Engineer: The target is a bacterial DUF6504 domain-containing protein.

Target sequence: MRFERIQVRTRDDYRGAQEPVAFVWRGETHAVDRVEDRWYEGSLNARRVPLRYFRVRTVAGRRFIVRYHELFDAWGVLVPPQEPSQG

Starting binder: MSILEELKELLRYMGFSEEVVRKYEELLRSGDEDALADYLAAEIERKFPAKSEDAKMAKAALVQFLVFPDEFYDEKNYEKMKKFIELLKAQ

A model of the two together, with the target as the first chain:
């Protein structure tokens, strides 16, 4: 399972929690139509820190998993299995 | 200085030997992220055995940063890692 760093534009929802509204991945802008699910992985252990995950549907109808790493202030997108790895 | 050389300098800043630095580069080049994470977690825990919540966070962050530099590296986060190392050294 592999994530690539992305640039994400966010807004606050009505509770003040941030959510993604668009992201740029491999030079393409993806506009978010709906956040279909969100969850928090709260495990702190020797290999991981807590992360916020979002399953989004884009305006084009594609679905992505994106995550926000609060400590690094970094967003990542899960590379879909049909996409070749960069590098 | 390349990103790889900066990551190696971070390990030296943590106080690791050149043997650990060479093993890090070997495992990073192998692409076996699980083996790399296991190795680093064990080495970091041995060097910094403190169990406070701040220490746990700092150690986990260092492992993530060193294993996945493509996702997490930038100059701001590199400096943050140095601050976590200082926190661990002060434990």
């Amino acid at each position: 399972m592999r994530f690539e760093r992305i640039q994400v534009r966010t807004r606050d929802d009505y509770r003040g929690a941030q959510e993604p509204v668009a992201f740029v991945w491999r030079g393409e802008t993806h506009a978010v139509d709906r956040v279909e699910d969100r969850w928090y992985e709260g495990s702190l252990n020797a290999r991981r820190v807590p992360l916020r995950y979002f399953r989004v549907r884009t305006v084009a109808g594609r679905r992505f998993i994106v995550r926000y790493h609060e400590l690094f202030d970094a967003w990542g997108v899960l590379v879909p299995p049909q996409e070749p790895s960069q590098g | 200085m390349s990103i790889l050389e900066e990551l190696k300098e971070l390990l030296r800043y943590m106080g690791f030997s050149e043997e650990v630095v060479r093993k890090y580069e070997e495992l990073l080049r192998s692409g076996d992220e699980d083996a790399l994470a296991d190795y680093l977690a064990a080495e970091i825990e041995r060097k910094f055995p403190a169990k406070s919540e701040d220490a746990k966070m700092a150690k986990a962050a260092l492992v993530q940063f060193l294993v996945f530099p493509d996702e997490f590296y930038d100059e701001k986060n590199y400096e943050k890692m140095k601050k976590f190392i200082e926190l661990l050294k002060a434990q």

All structures and binding outcomes here are computed predictions, not laboratory measurements.

In the first round, is E71Y with K80Y a gain or a loss for binding?

Analyst: A predicted loss, so the starting binder remains the parent sequence. Its Glu71 forms a salt bridge with target Arg67, and its Lys80 hydrogen-bonds to the backbone of target Leu71. The tyrosines remove both charges, and the variant has no reliable placement on the target. Either mutation could be responsible.

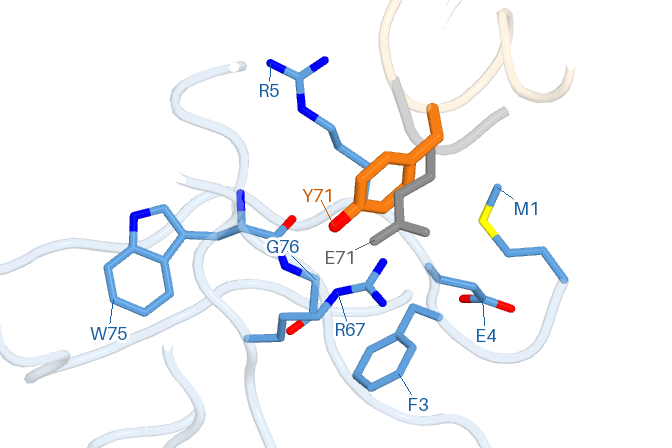
Binder mutation E71Y, with the old side chain gray, the new one orange, and target residues including Arg5, Arg67 and Gly76 blue. These views use one predicted model apiece and draw its polar contacts as dashes; the text goes by what most predictions agree on, which may be fewer bonds.

Engineer: True or false: D38R, Q64N and N77S together strengthen predicted binding.

Analyst: False; it gets far weaker, and the pose becomes uncertain. Binder Asp38 pairs with target Arg47, which an arginine would probably repel. Binder Gln64 and Asn77 hydrogen-bond to the target backbone at Arg47 and Phe72, respectively, and shorter side chains may not reach.

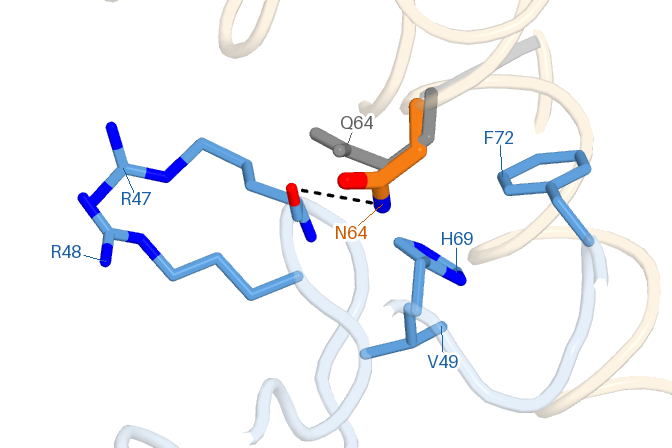
Q64N beside target Arg47, Arg48 and Phe72.

Engineer: Say whether G31K with D34S raises binding.

Analyst: It doesn't; predicted binding is flat, and neither is kept. The new Lys31 only grazes target Gly87. Binder Ser34 gives up the aspartate's salt bridge to target Arg47, and binder Met57 leaves target Val49. That bridge seems dispensable.

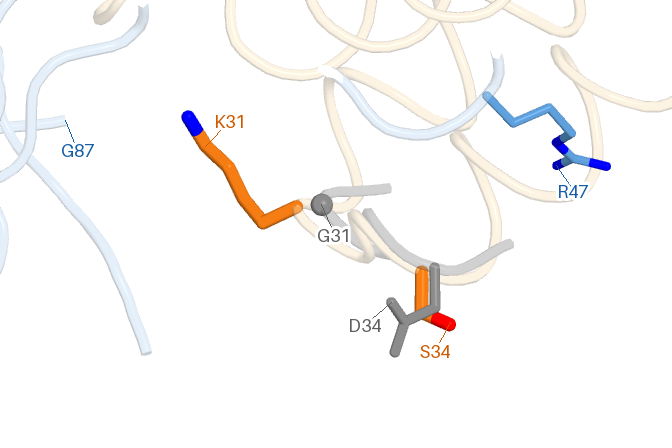
D34S and G31K with target Arg47 and Gly87.

Engineer: If N77D were adopted, would it be worth keeping?

Analyst: No, predicted binding declines sharply, leaving no trustworthy pose. Binder Asn77 rests against target Phe72 and hydrogen-bonds to its backbone. Aspartate is similar in size but lacks the amide's hydrogen-bond donor, so it probably sets a negative charge against a backbone carbonyl.

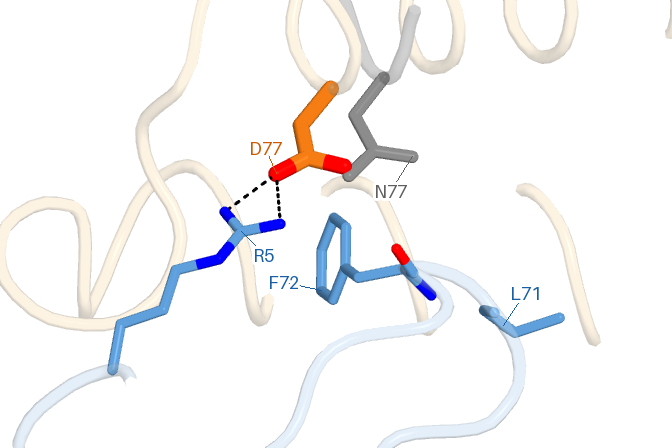
N77D near target Arg5, Leu71 and Phe72.

Engineer: Is E53D a gain or a loss, in your view?

Analyst: Seemingly neither; the prediction is a wash. In the binder's fourth helix, Glu53 only brushes target Leu44, so little is given up when the shorter aspartate makes no lasting contact.

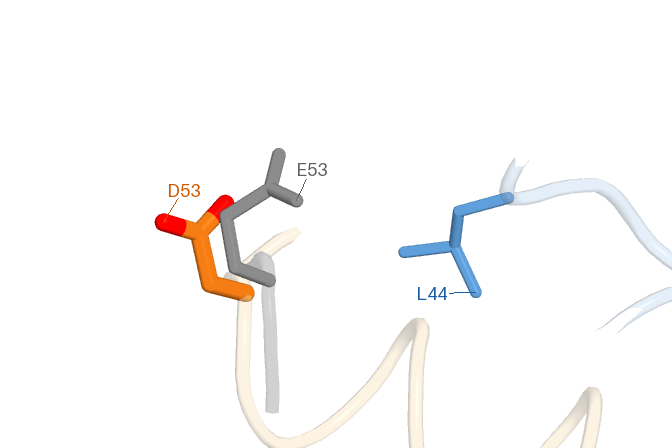
E53D with target Leu44.

Engineer: True or false: D34I strengthens binding.

Analyst: False; modelled binding is essentially unchanged. The salt bridge from this third-helix position to target Arg47 again disappears without apparent cost. Elsewhere, binder Ala60 meets target Ala46, while binder Met57 and Ala61 lose their packing on target Leu44, Val49 and Leu71.

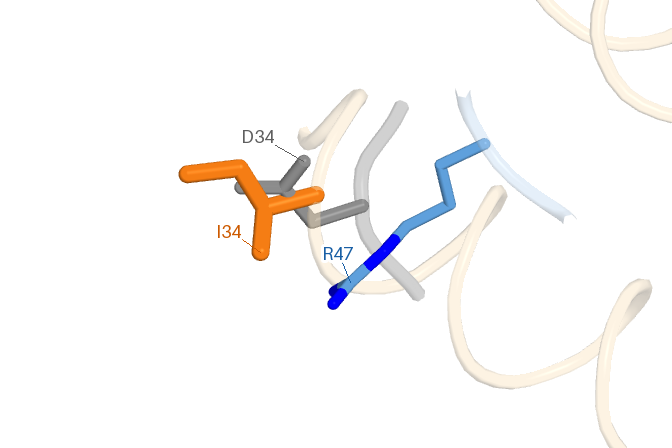
D34I with target Arg47.

Engineer: Say whether K56F raises binding.

Analyst: It doesn't; computed binding stays level. Binder Lys56, in the fourth helix, skims target Leu44, whereas phenylalanine lies across the target's Leu44, Asn45 and Ala46. Binder Val63 also gains target Arg47, but binder Ala61 loses target Leu71, which may offset the added packing.

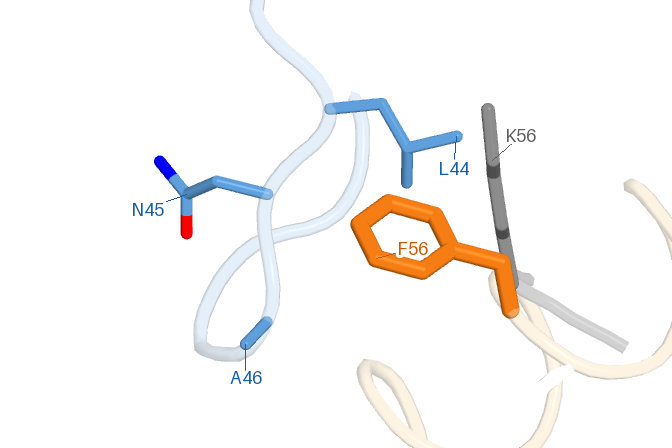
K56F beside target Leu44, Asn45 and Ala46.

Engineer: Would A41E be worth keeping for binding purposes?

Analyst: Not especially; predicted binding barely changes. The binder's third-helix Ala41 lightly touches target Ala46, and glutamate forms a salt bridge with target Arg47. That arginine already has acidic partners in the parent sequence, so another may add little.

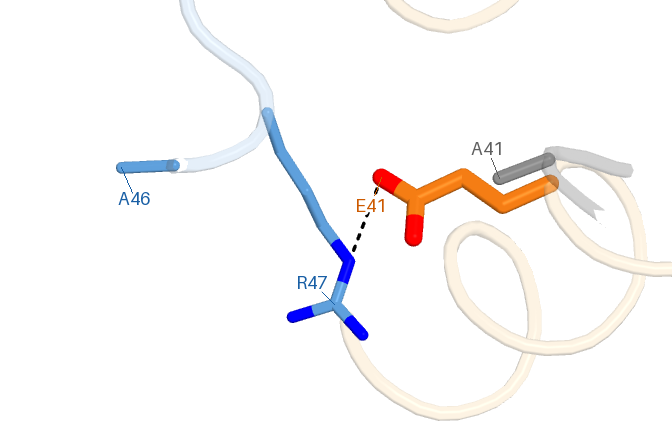
A41E with target Ala46 and Arg47.

Engineer: Is the combination of A41S, F72Q and K76A a gain or a loss?

Analyst: A large predicted loss, with no dependable pose. Binder Phe72 sits in a loop against target His69, Phe72 and Ala74, and glutamine probably replaces its broad ring poorly. K76A also removes a salt bridge to target Asp73, while A41S alters a marginal contact with target Ala46. Their effects can't be separated.

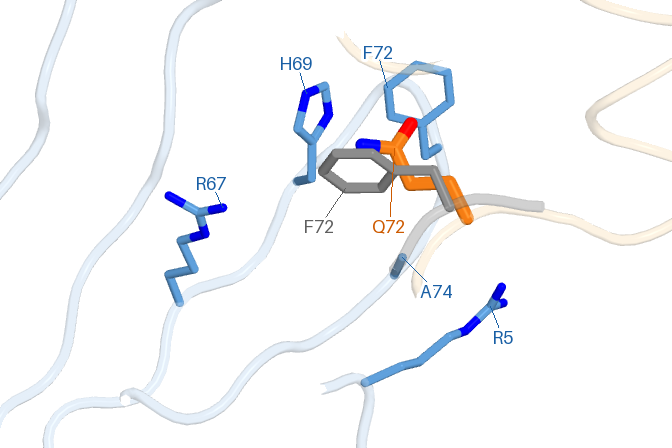
F72Q, laid onto the earlier design's pose, with target His69, Phe72 and Ala74.

Engineer: True or false: A60G with F68E, still on the starting binder, strengthens binding.

Analyst: True, predicted binding improves greatly, and this becomes the parent sequence. The binder's loop residue Phe68 has no steady partner, but Glu68 forms a salt bridge with target Arg67. Binder Gly60, like the alanine, only skirts the target loop around Ala46, though its smaller size may let the fourth helix settle differently. Binder Gln64 moves its hydrogen bond from the backbone of target Arg47 to that of Val49. Binder Val63 and Glu71 gain packing on target Arg47 and Gly76, while binder Met57 and Ala61 lose it on target Val49 and Leu71. This round alone can't divide the credit.

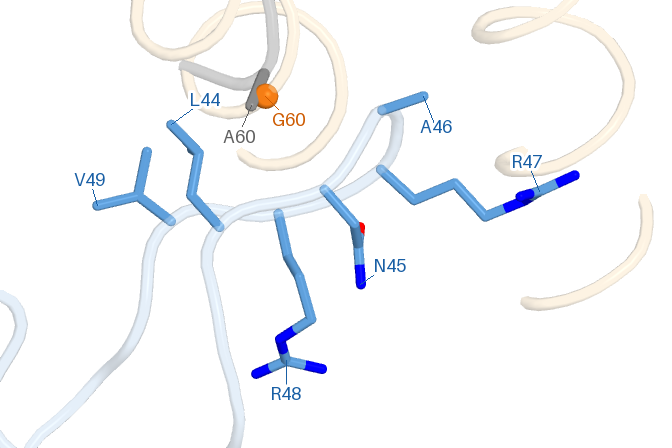
A60G beside the target loop from Leu44 to Val49.

Engineer: Say whether K56L raises binding.

Analyst: It does in the prediction, and it joins the parent sequence. Binder Lys56 now rests on target Leu44, and leucine extends that contact to target Asn45 and Ala46. A compact nonpolar side chain plausibly suits this patch. Phenylalanine reaches the same residues without benefit in the starting binder, so shape or the changed surroundings may matter.

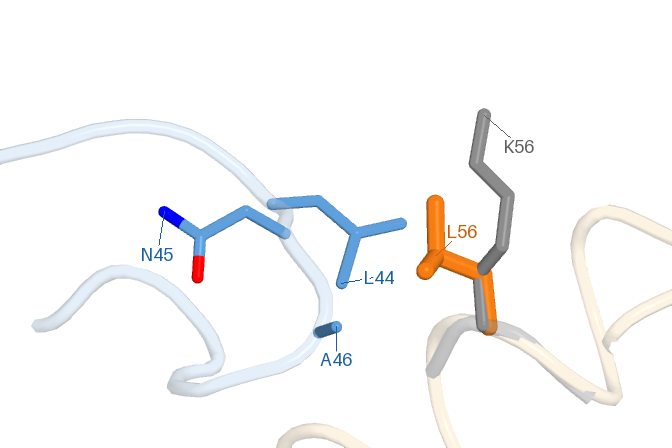
K56L beside target Leu44, Asn45 and Ala46.

Engineer: If D34E, L36A and E45S were adopted, would they be worth keeping?

Analyst: Yes, modelled binding improves, and all three third-helix mutations enter the parent sequence. Binder Asp34 has no stable contact by now, whereas Glu34 makes a backbone hydrogen bond with target Arg47. Binder Ser45 newly grazes target Ala46, and position 36 stays off the interface. Elsewhere, binder Glu68 adds a salt bridge to target Arg48, and binder Met57 and Lys59 settle on target Leu71 and Ala46, although binder Lys80 loses its packing on that leucine. The benefit may come from this wider adjustment.

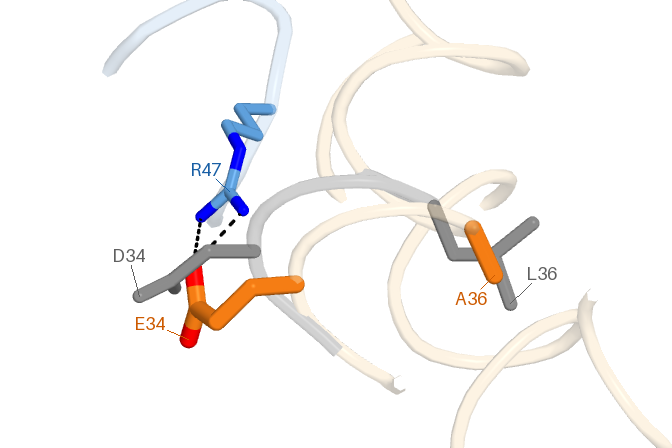
D34E and L36A with target Arg47.

Engineer: Is E68F a gain or a loss?

Analyst: A large computed loss. Restoring phenylalanine removes the salt bridges to target Arg48 and Arg67 and supplies no steady contact in their place. The binder's fourth helix also loses packing along target Leu44 to Ala46. This mutation isolates binder Glu68, and suggests that a negative charge between those arginines matters greatly.

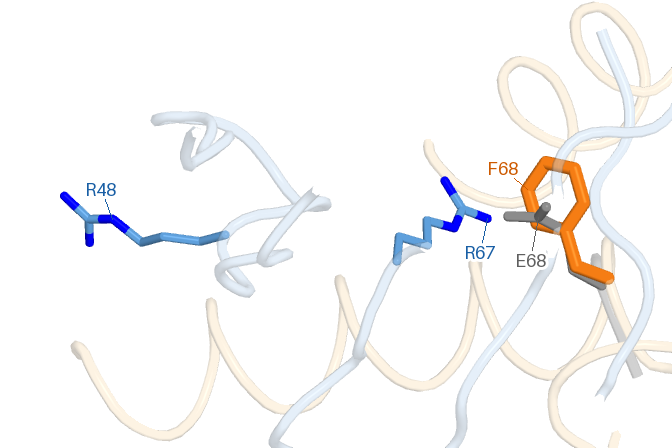
E68F with target Arg48 and Arg67.

Engineer: True or false: L56S, M57Y and Y73F together strengthen binding.

Analyst: False; it is predicted to get much weaker. Binder Ser56 hardly reaches the target loop that leucine covers, and binder Lys59 and Ala61 lose target Ala46 and Phe72. Binder Tyr57 keeps methionine's partners and adds target Val49, while binder Phe73 retains the backbone hydrogen bond to target Arg5. Losing leucine is a plausible cause, but it isn't isolated.

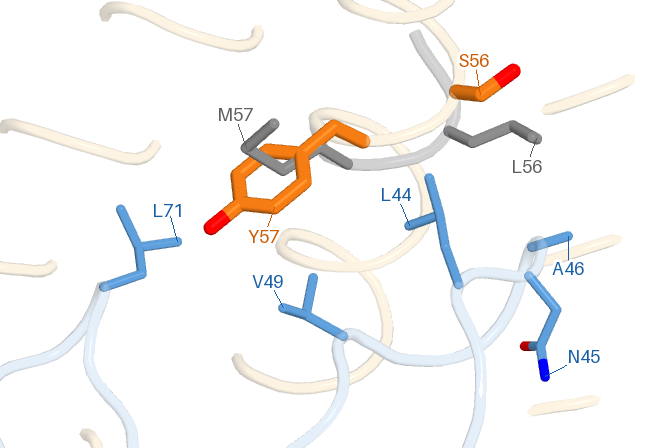
M57Y and L56S with target Leu44, Asn45, Val49 and Leu71.

Engineer: Say whether combining D38Q, G60Y and F65M raises binding.

Analyst: It doesn't; it lowers predicted binding steeply. Binder Gln38 loses the salt bridge to target Arg47, and binder Ala37 and Ala41 come away from that arginine too. Binder Tyr60 reaches target Pro50, and its bulk may push the neighbouring loop away. Binder Met65 still meets target Phe72, as phenylalanine does. Lost charge and crowding could both contribute.

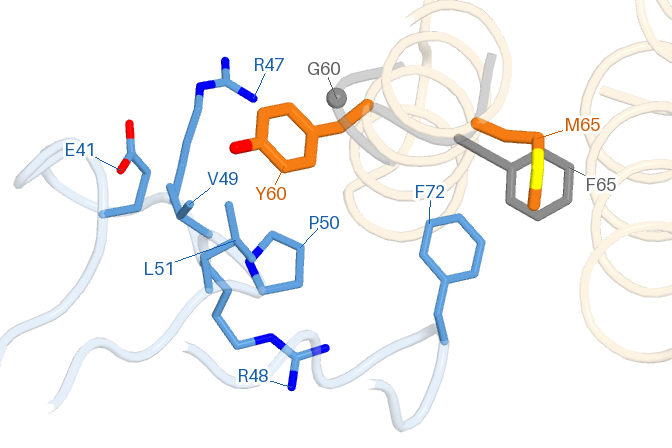
G60Y and F65M with target Arg47, Pro50 and Phe72.

Engineer: Would Q64M be worth adopting?

Analyst: No, expected binding declines greatly. From the fourth helix, binder Gln64 lies against target Arg48 and Val49 and hydrogen-bonds to the target's Val49 backbone and His69. Methionine touches target Val49 and Leu51 but makes neither bond, and packing on target Arg47 and Leu44 is lost elsewhere. The site appears to need a polar tip as well as length.

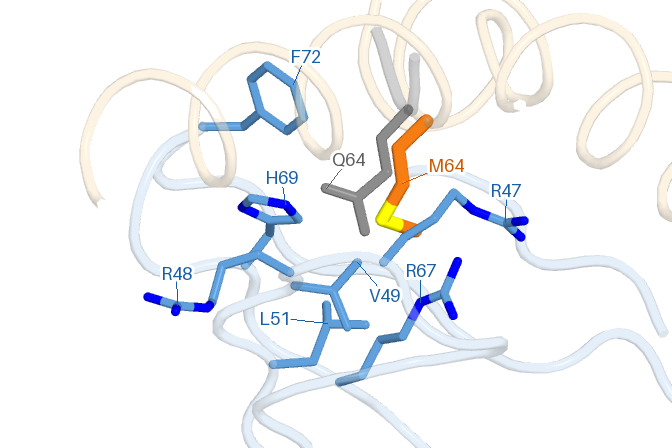
Q64M among target Arg48, Val49, Leu51 and His69.

Engineer: Do you see D74Q as a gain or a loss?

Analyst: A large loss, by the prediction. The binder's loop residue Asp74 forms a salt bridge with target Arg5, which glutamine reduces to a hydrogen bond. Binder Tyr73 loses its backbone bond to that arginine, and binder Gln64 and Phe72 lose packing on target Val49 and Leu51. The charge probably helps anchor the whole loop.

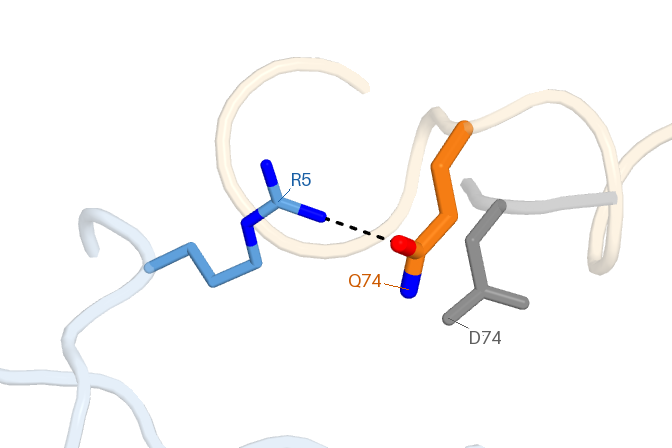
D74Q with target Arg5.

Engineer: True or false: E71D with N77A strengthens binding.

Analyst: False; modelled binding gets weaker. Binder Asp71 keeps the salt bridge to target Arg67 but loses glutamate's packing on target Gly76 and the backbone hydrogen bond with target Arg5. In the fifth helix, binder Ala77 still touches target Phe72 but no longer bonds to its backbone. Either shortening could explain the decline.

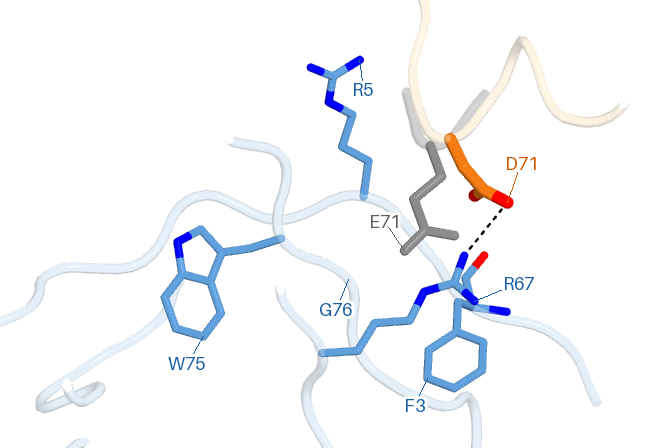
E71D with target Arg5, Arg67 and Gly76.

Engineer: Which design is best overall?

Analyst: The one carrying D34E, L36A, E45S, K56L, A60G and F68E. It is predicted to bind far better than the start, with a confidently modelled interface.

Final binder: MSILEELKELLRYMGFSEEVVRKYEELLRSGDEEAAADYLAAEISRKFPAKSEDALMAKGALVQFLVEPDEFYDEKNYEKMKKFIELLKAQ

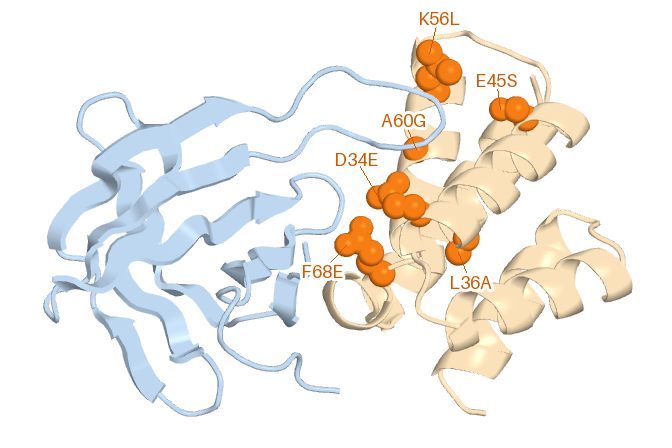
The whole final complex, with the target pale blue, the binder pale orange, and side chains that differ from the start as orange spheres.

Engineer: What does this target want from a binder?

Analyst: The predictions favor acidic side chains facing its arginines: binder Glu68 between target Arg48 and Arg67, and binder Asp74 at target Arg5. Binder Glu71 and Asp38, facing target Arg67 and Arg47, fit that pattern, though their evidence comes from combined mutations. Amides are favored at binder Gln64 and Asn77, where they hydrogen-bond to the target backbone.

Around these, the predictions favor nonpolar packing. Binder Leu56 covers target Leu44 to Ala46, binder Phe65, Phe72 and Met81 surround target Phe72, and binder Met57 and Phe84 meet target Leu71. Binder position 60 is probably best kept small.

They argue against neutralizing the key acids, replacing either amide, or making the packing residues polar. Extra contacts alone aren't enough, as another salt bridge to target Arg47 from binder position 41 brings no clear predicted benefit.